The target was a DNA/RNA non-specific endonuclease from Pseudomonadota.

Target sequence: MGRFITQDPIGLSGGDNLYLYAPNPYEWVDPLGWCVNANVTRGPAGQPLRATATITENDIKKGGTATNASSRSWARSLGNPDDDAGHIIAKLLGGAGGKNGIFPQLPGINRGLFRDFEKDVAEYVLKKGPVDVDIKFVYGKSSTRPDQILYNVSQNGKRILFNIFDN

Starting minibinder sequence: SKERNDRIKKVFEDSVRENFVKDGVNLGVTPKFEVTKDGKGTSPQLIYDPDVPLDLDPDEIDQKFIKKIEAQ

Structure prediction before any mutation:
Amino acid sequence: MGRFITQDPIGLSGGDNLYLYAPNPYEWVDPLGWCVNANVTRGPAGQPLRATATITENDIKKGGTATNASSRSWARSLGNPDDDAGHIIAKLLGGAGGKNGIFPQLPGINRGLFRDFEKDVAEYVLKKGPVDVDIKFVYGKSSTRPDQILYNVSQNGKRILFNIFDN
Amino acid sequence: SKERNDRIKKVFEDSVRENFVKDGVNLGVTPKFEVTKDGKGTSPQLIYDPDVPLDLDPDEIDQKFIKKIEAQ
């Protein structure tokens, strides 16, 4: 049940309609309906180490959420002052833009090659069905800013696309 | 730097030759190497033909590649 009130004005054209609202609470900040469900492992500073998710056509149709001032500030605290708050899972692919969904990303990669690769992934899903992504973040000693991102895309257990981004 | 990007490109090309070419025959893996417009980042990419079976552990190959990059 996507909530609630979304864009569907539940008209009570004949009286009260309360059945929909039995004690099942609706989760207003719930990633359950708005963003792809990603499993992200993290280091001691909260920096992502590895992210996995299955990306479906519905995830692409819904899209994810934009970054905000908090997530951008968080990204820069982990990385360089000029870094973007890059989506771990692209907004295009249903990824969240809040603090839990971002990493410090080189702007030239974020706004070019990484974005282009994410578009290729979306196109593959739309043409060939769901894929599994497995994204690994490689750090230098004591660093909280990834040096490389290894982005693996598989379908039915077979790797179909792989990219290493020099961050 | 351009010098580092060139070393990474060579490591990538050597890795492709070592792991995805056998007896001069490519095993269904198309390499692509790109550099950002400002020259600060690289993006080595592998595109796999899903119809060609590979008897390789890609995670093992990825780890070897990262170790070689870190040695640069």

All structures and outcomes here were computed rather than measured, so real binding may differ.

## Candidate 1

The mutation was T to A at position 42, in the binder's second strand, where threonine had made a backbone pairing and a further hydrogen bond with target D166. The predicted verdict was improved binding, and this candidate became the template, the design on which further mutations were made. Alanine kept only the backbone pairing, while binder S43 gained a hydrogen bond to the backbone of target I164, which may explain the benefit.

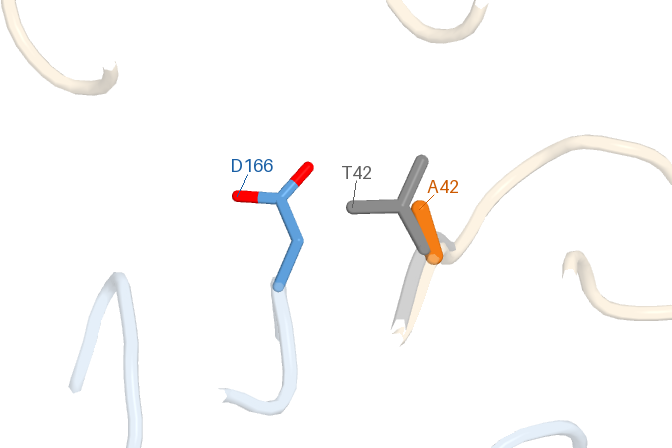
T to A at position 42 near target D166, with the old side chain gray, the new one orange and the target blue. The close-ups each come from a single predicted structure, whose polar contacts are dashed; the discussion ignores those that don't recur across predictions.

## Candidate 2

This candidate combined K to L at position 40 with L to M at position 46. The loop lysine had grazed target L106 and D166; the strand leucine had paired backbones with target F162 and rested against it. The variant was expected to bind far less tightly than the template. It could not be placed reliably on the target, leaving the cause unclear.

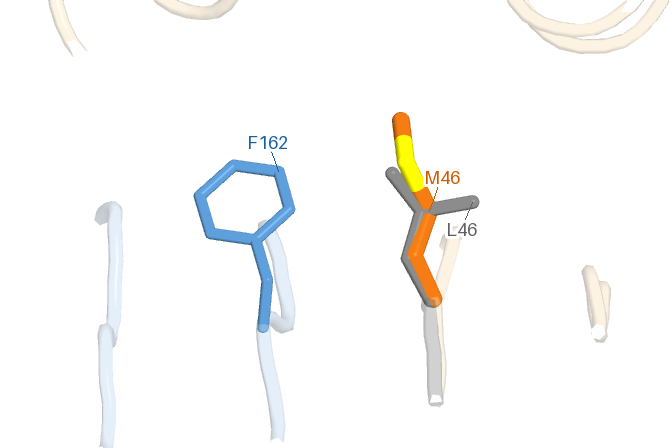
L to M at position 46, beside target F162.

## Candidate 3

Y to E at position 48 came with D to Y at position 62. The tyrosine had lain against target R159 and I160; the aspartate, in the binder's second helix, had formed a salt bridge with target R159 and touched F162. Under these mutations, the modelled interface became far weaker, with no dependable pose. Losing both aromatic packing and a salt bridge around that arginine was a plausible cause.

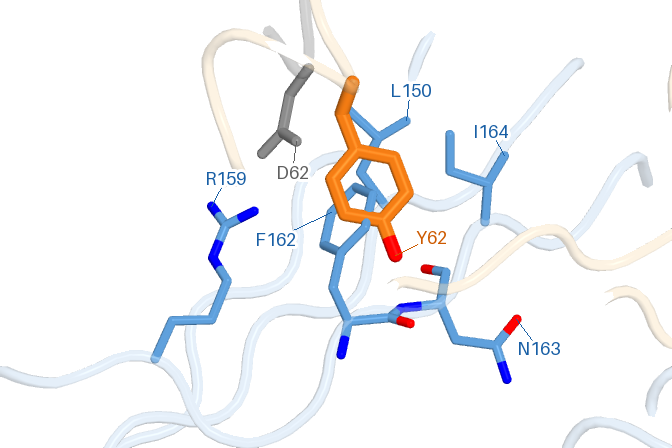
D to Y at position 62, overlaid on the template's pose near target R159 and F162.

## Candidate 4

A to Y at position 42 accompanied D to Y at position 62. The alanine had paired with target D166, and the aspartate had contacted target R159 and F162. Predicted binding was sharply down against the template, and the pose was uncertain. The tyrosine shared with candidate 3 was a suspect, though neither candidate isolated it.

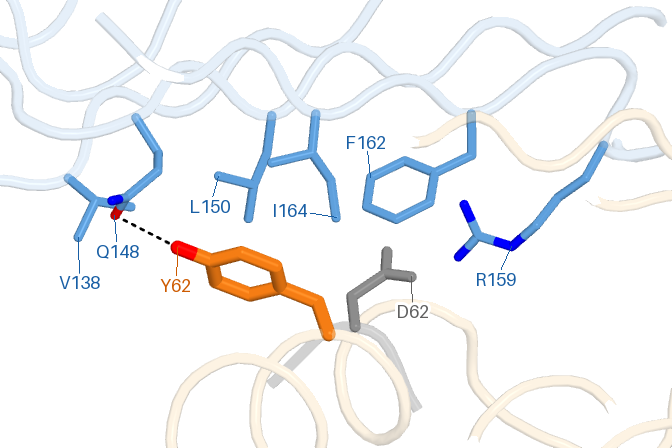
D to Y at position 62, among target L150, R159 and F162.

## Candidate 5

The mutations were S to Q at position 43 and D to N at position 59. The serine had touched target L113 and F165 and hydrogen-bonded to N163 and I164; the aspartate had made a salt bridge with target R159. Together they made computed binding much weaker. No trustworthy pose emerged, but glutamine may have crowded the serine's site while asparagine removed a useful charge.

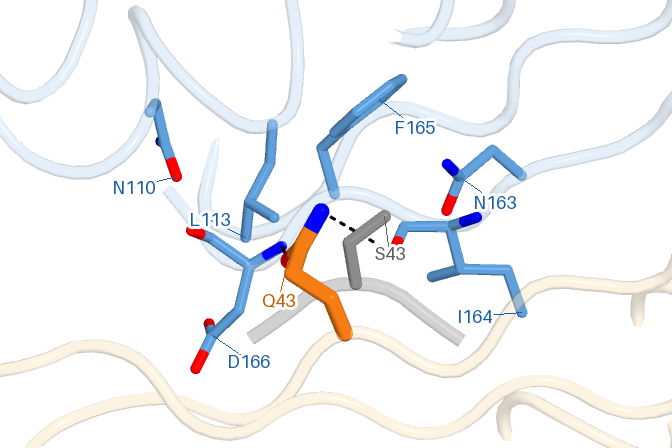
S to Q at position 43, near target L113, N163 and F165.

## Candidate 6

I to F at position 47 joined D to M at position 59, replacing residues that had met target L161 and R159, respectively. The predicted verdict was worsened binding. Phenylalanine still touched target L161, but methionine lost the salt bridge, and binder Q45 left target F117. The missing charge or the bulkier ring could have been responsible.

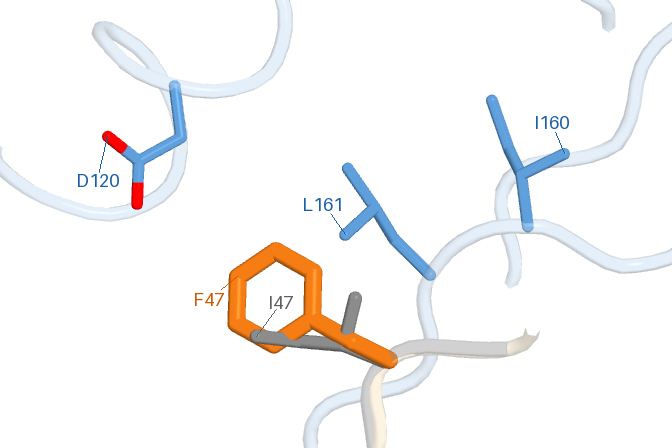
I to F at position 47, near target D120, I160 and L161.

## Candidate 7

This candidate carried P to Q at position 50 and D to T at position 62. The proline's backbone had hydrogen-bonded to target K158, and the aspartate had engaged target R159 and F162. It was expected to bind less tightly than the template. Glutamine found no lasting partner, and threonine lay against target L150 and F162. Binder positions 59 and 62 both lost their salt bridges to target R159, probably outweighing the new packing.

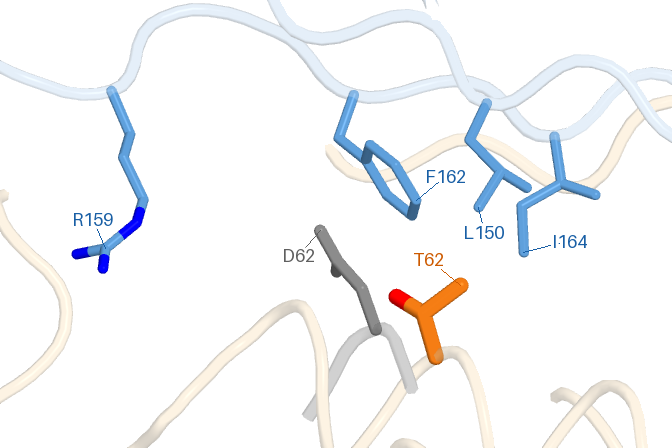
D to T at position 62, near target L150, R159 and F162.

## Candidate 8

The binder's second helix received I to A at position 66 and E to Q at position 70. The isoleucine had rested on target V138, Q148 and L150; the glutamate had only brushed the first two. Under these mutations, the modelled interface became stronger, and both entered the template. Alanine still touched target L150 and made a backbone hydrogen bond to Q148, while glutamine hydrogen-bonded to target D147. A neutral amide plausibly suited that acidic neighbour better, although the smaller alanine may also have helped.

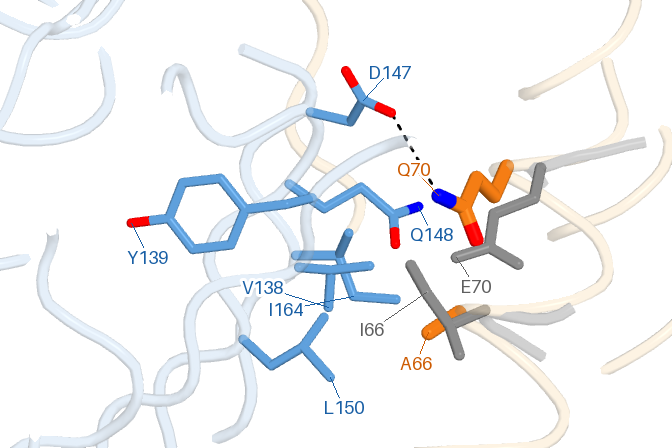
I to A at position 66 and E to Q at position 70, near target D147, Q148 and L150.

## Candidate 9

K to R at position 40 came with L to A at position 46. The lysine had skimmed target L106, and the leucine had leaned on target F162. Predicted binding was down against the template. Arginine gained a salt bridge to target D82, and alanine retained its pairing and contact with target F162. A methyl group covers less of an aromatic ring than leucine does, which may have cost more than the bridge supplied.

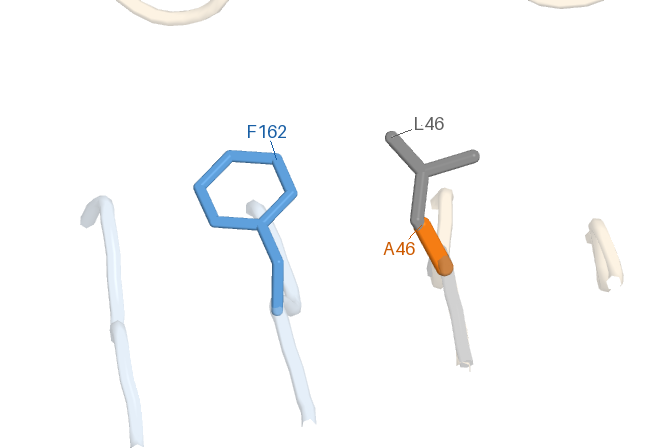
L to A at position 46, beside target F162.

## Candidate 10

The mutations were L to E at position 46 and D to L at position 62. Both old residues had touched target F162, and the aspartate had also bonded to target N152 and R159. The pair made computed binding far weaker, without a reliable pose. Placing a charge beside the ring while removing the arginine's partner probably mismatched both sites.

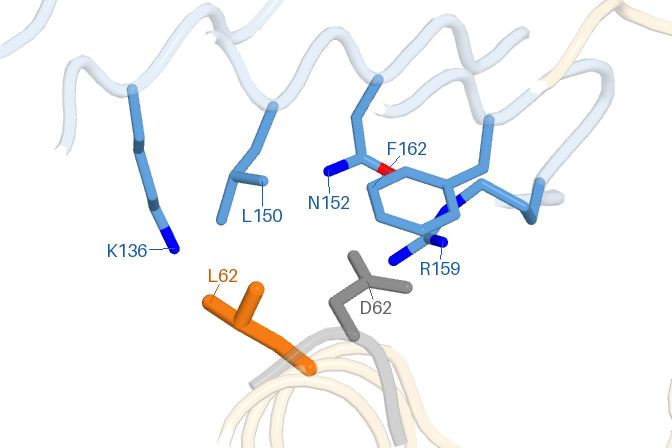
D to L at position 62, overlaid on the template's pose near target N152, R159 and F162.

## Candidate 11

Y to I at position 48 accompanied I to T at position 69. The tyrosine had covered target R159 and I160; the isoleucine had lightly met target Q148 and I164. The predicted verdict was greatly worsened binding. The pose was unresolved, but, as in candidate 3, losing the tyrosine's broad ring may have mattered.

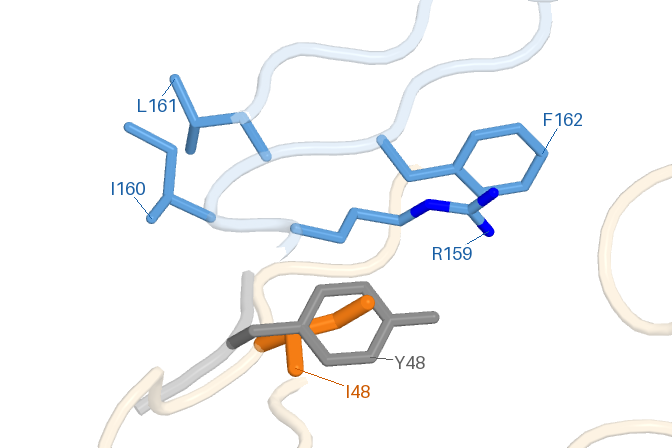
Y to I at position 48, near target R159 and I160.

## Candidate 12

This candidate combined A to T at position 42 with P to N at position 44. The alanine had paired with target D166; the proline had paired with and rested against target I164. It was expected to bind far more tightly and became the template. Threonine kept the existing pairing, while asparagine added hydrogen bonds to target N163 and the backbone of I164. Unlike proline, asparagine can donate hydrogen bonds from both backbone and side chain. It was the likelier contributor, since alanine had outperformed threonine in candidate 1, but it was not tested alone.

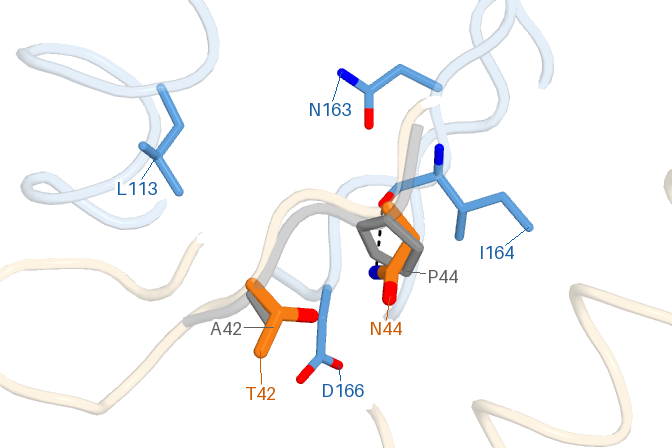
A to T at position 42 and P to N at position 44, along target N163, I164 and D166.

## Candidate 13

G to V at position 41 altered a binder loop residue that had grazed target L106, I109, L113 and D166. Under this mutation, the modelled interface became far weaker, and no credible pose remained. The loop may have needed glycine's small size or its access to unusual backbone angles.

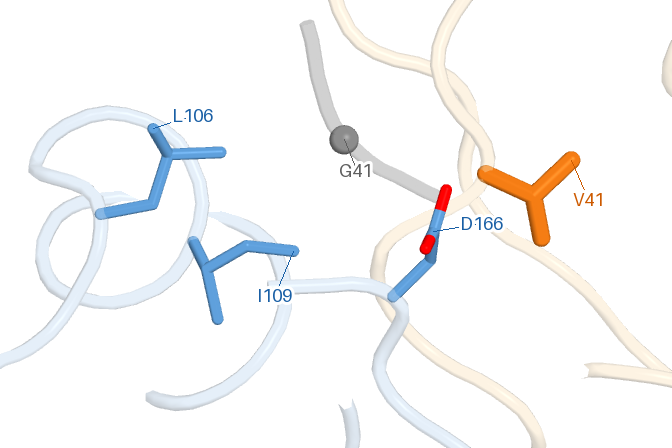
G to V at position 41, overlaid on the template's pose near target L106, I109 and D166.

## Candidate 14

P to L at position 58 joined F to L at position 65. The proline had touched target R159, while the phenylalanine had scarcely reached target I164. Predicted binding was up against the template, so both were carried forward. Binder L58 kept the arginine contact, L65 settled against target I164, and binder D59 switched its salt bridge from target K136 to R159. The helix may have sat more snugly, though neither mutation could be credited alone.

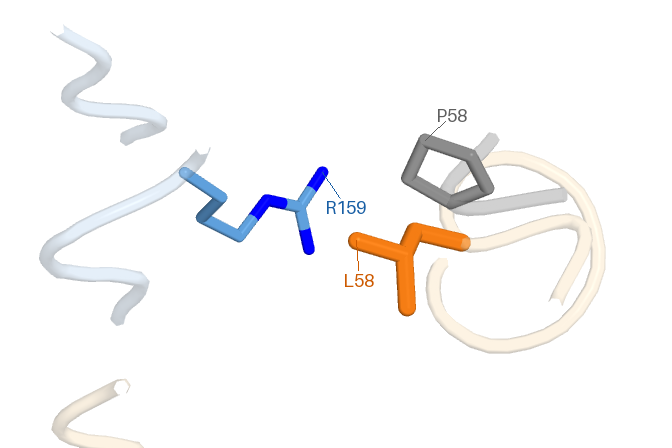
P to L at position 58, beside target R159.

## Candidate 15

The mutations were E to W at position 34 and G to I at position 41. The glutamate, in the binder's first strand, had touched target L113; the glycine had brushed target L106, I109 and D166. They made computed binding much weaker. Tryptophan reached target D116, F117 and D120, but isoleucine found no steady partner, and binder T36 and K40 lost contacts. Replacing glycine had probably disturbed the loop again.

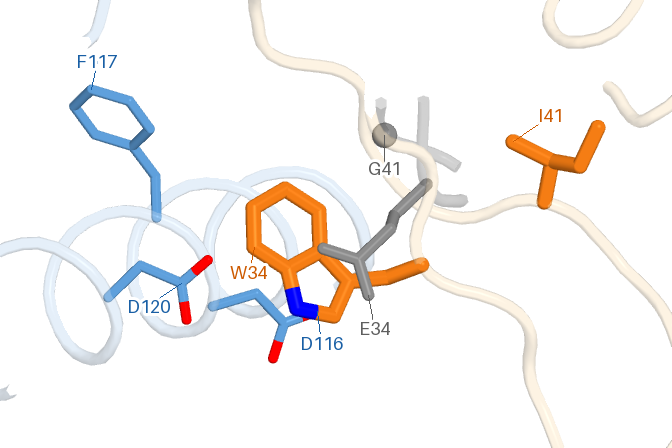
E to W at position 34 and G to I at position 41, with target D116, F117 and D120 and the template overlaid on the new pose.

## Candidate 16

T to D at position 42 replaced a residue that had paired backbones with target D166. The variant was expected to bind about as well as the template, which was retained. Aspartate kept the pairing and lay against target D166, where added contact perhaps offset the repulsion between like charges.

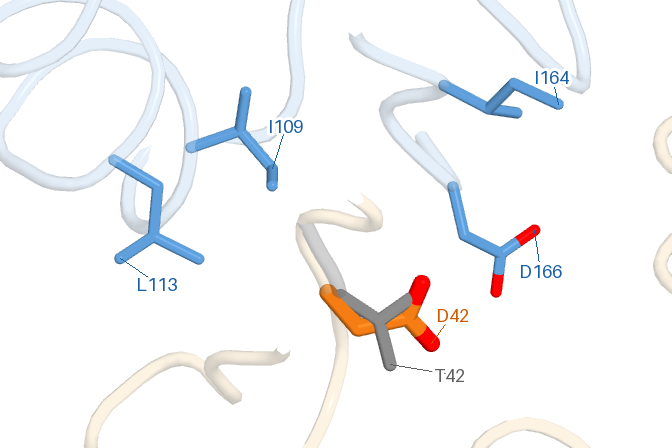
T to D at position 42, near target I164 and D166.

## Candidate 17

I to V at position 47 came with I to A at position 69. These isoleucines had rested on target L161 and I164, respectively. Under these mutations, the modelled interface became weaker. Valine still touched target L161, but binder A69, N44 and L65 all lacked the former packing against target I164, suggesting that this hydrophobic patch needed fuller cover.

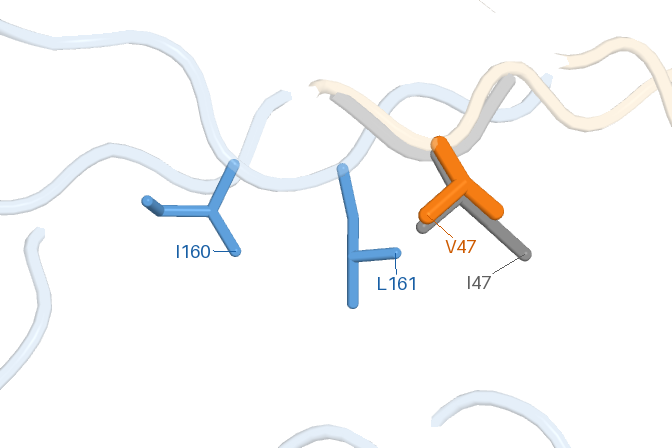
I to V at position 47, beside target I160 and L161.

## What the predictions favored

Candidate 14 was the best overall, with predicted binding far better than the start.

Final sequence: SKERNDRIKKVFEDSVRENFVKDGVNLGVTPKFEVTKDGKGTSNQLIYDPDVPLDLDLDEIDQKLAKKIQAQ

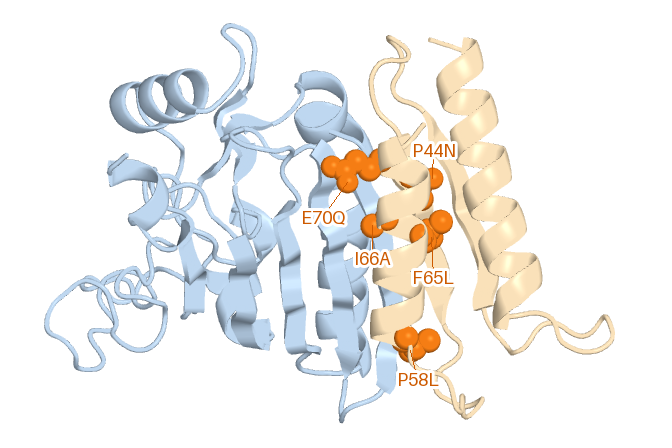
The final complex, with the target pale blue, the binder pale orange and side chains differing from the start as orange spheres.

The predictions favored a binder strand whose positions 42, 44, 46 and 48 paired with target D166, I164, F162 and I160. Position 42 accepted alanine, threonine or aspartate. The best strand had a small serine at 43, a hydrogen-bonding asparagine at 44, aliphatic L46 and I47, and aromatic Y48.

On the binder's helix, they favored acidic D59 and D62 facing target R159, with leucine at 58, hydrophobic L65 and I69 covering target I164, and small A66 together with neutral Q70 near target Q148 and D147. They argued against branched replacements for binder G41, and against combinations that removed either acid, enlarged S43 or replaced L46, I47 or Y48. Those combinations were paired mutations, so each position's share remained uncertain.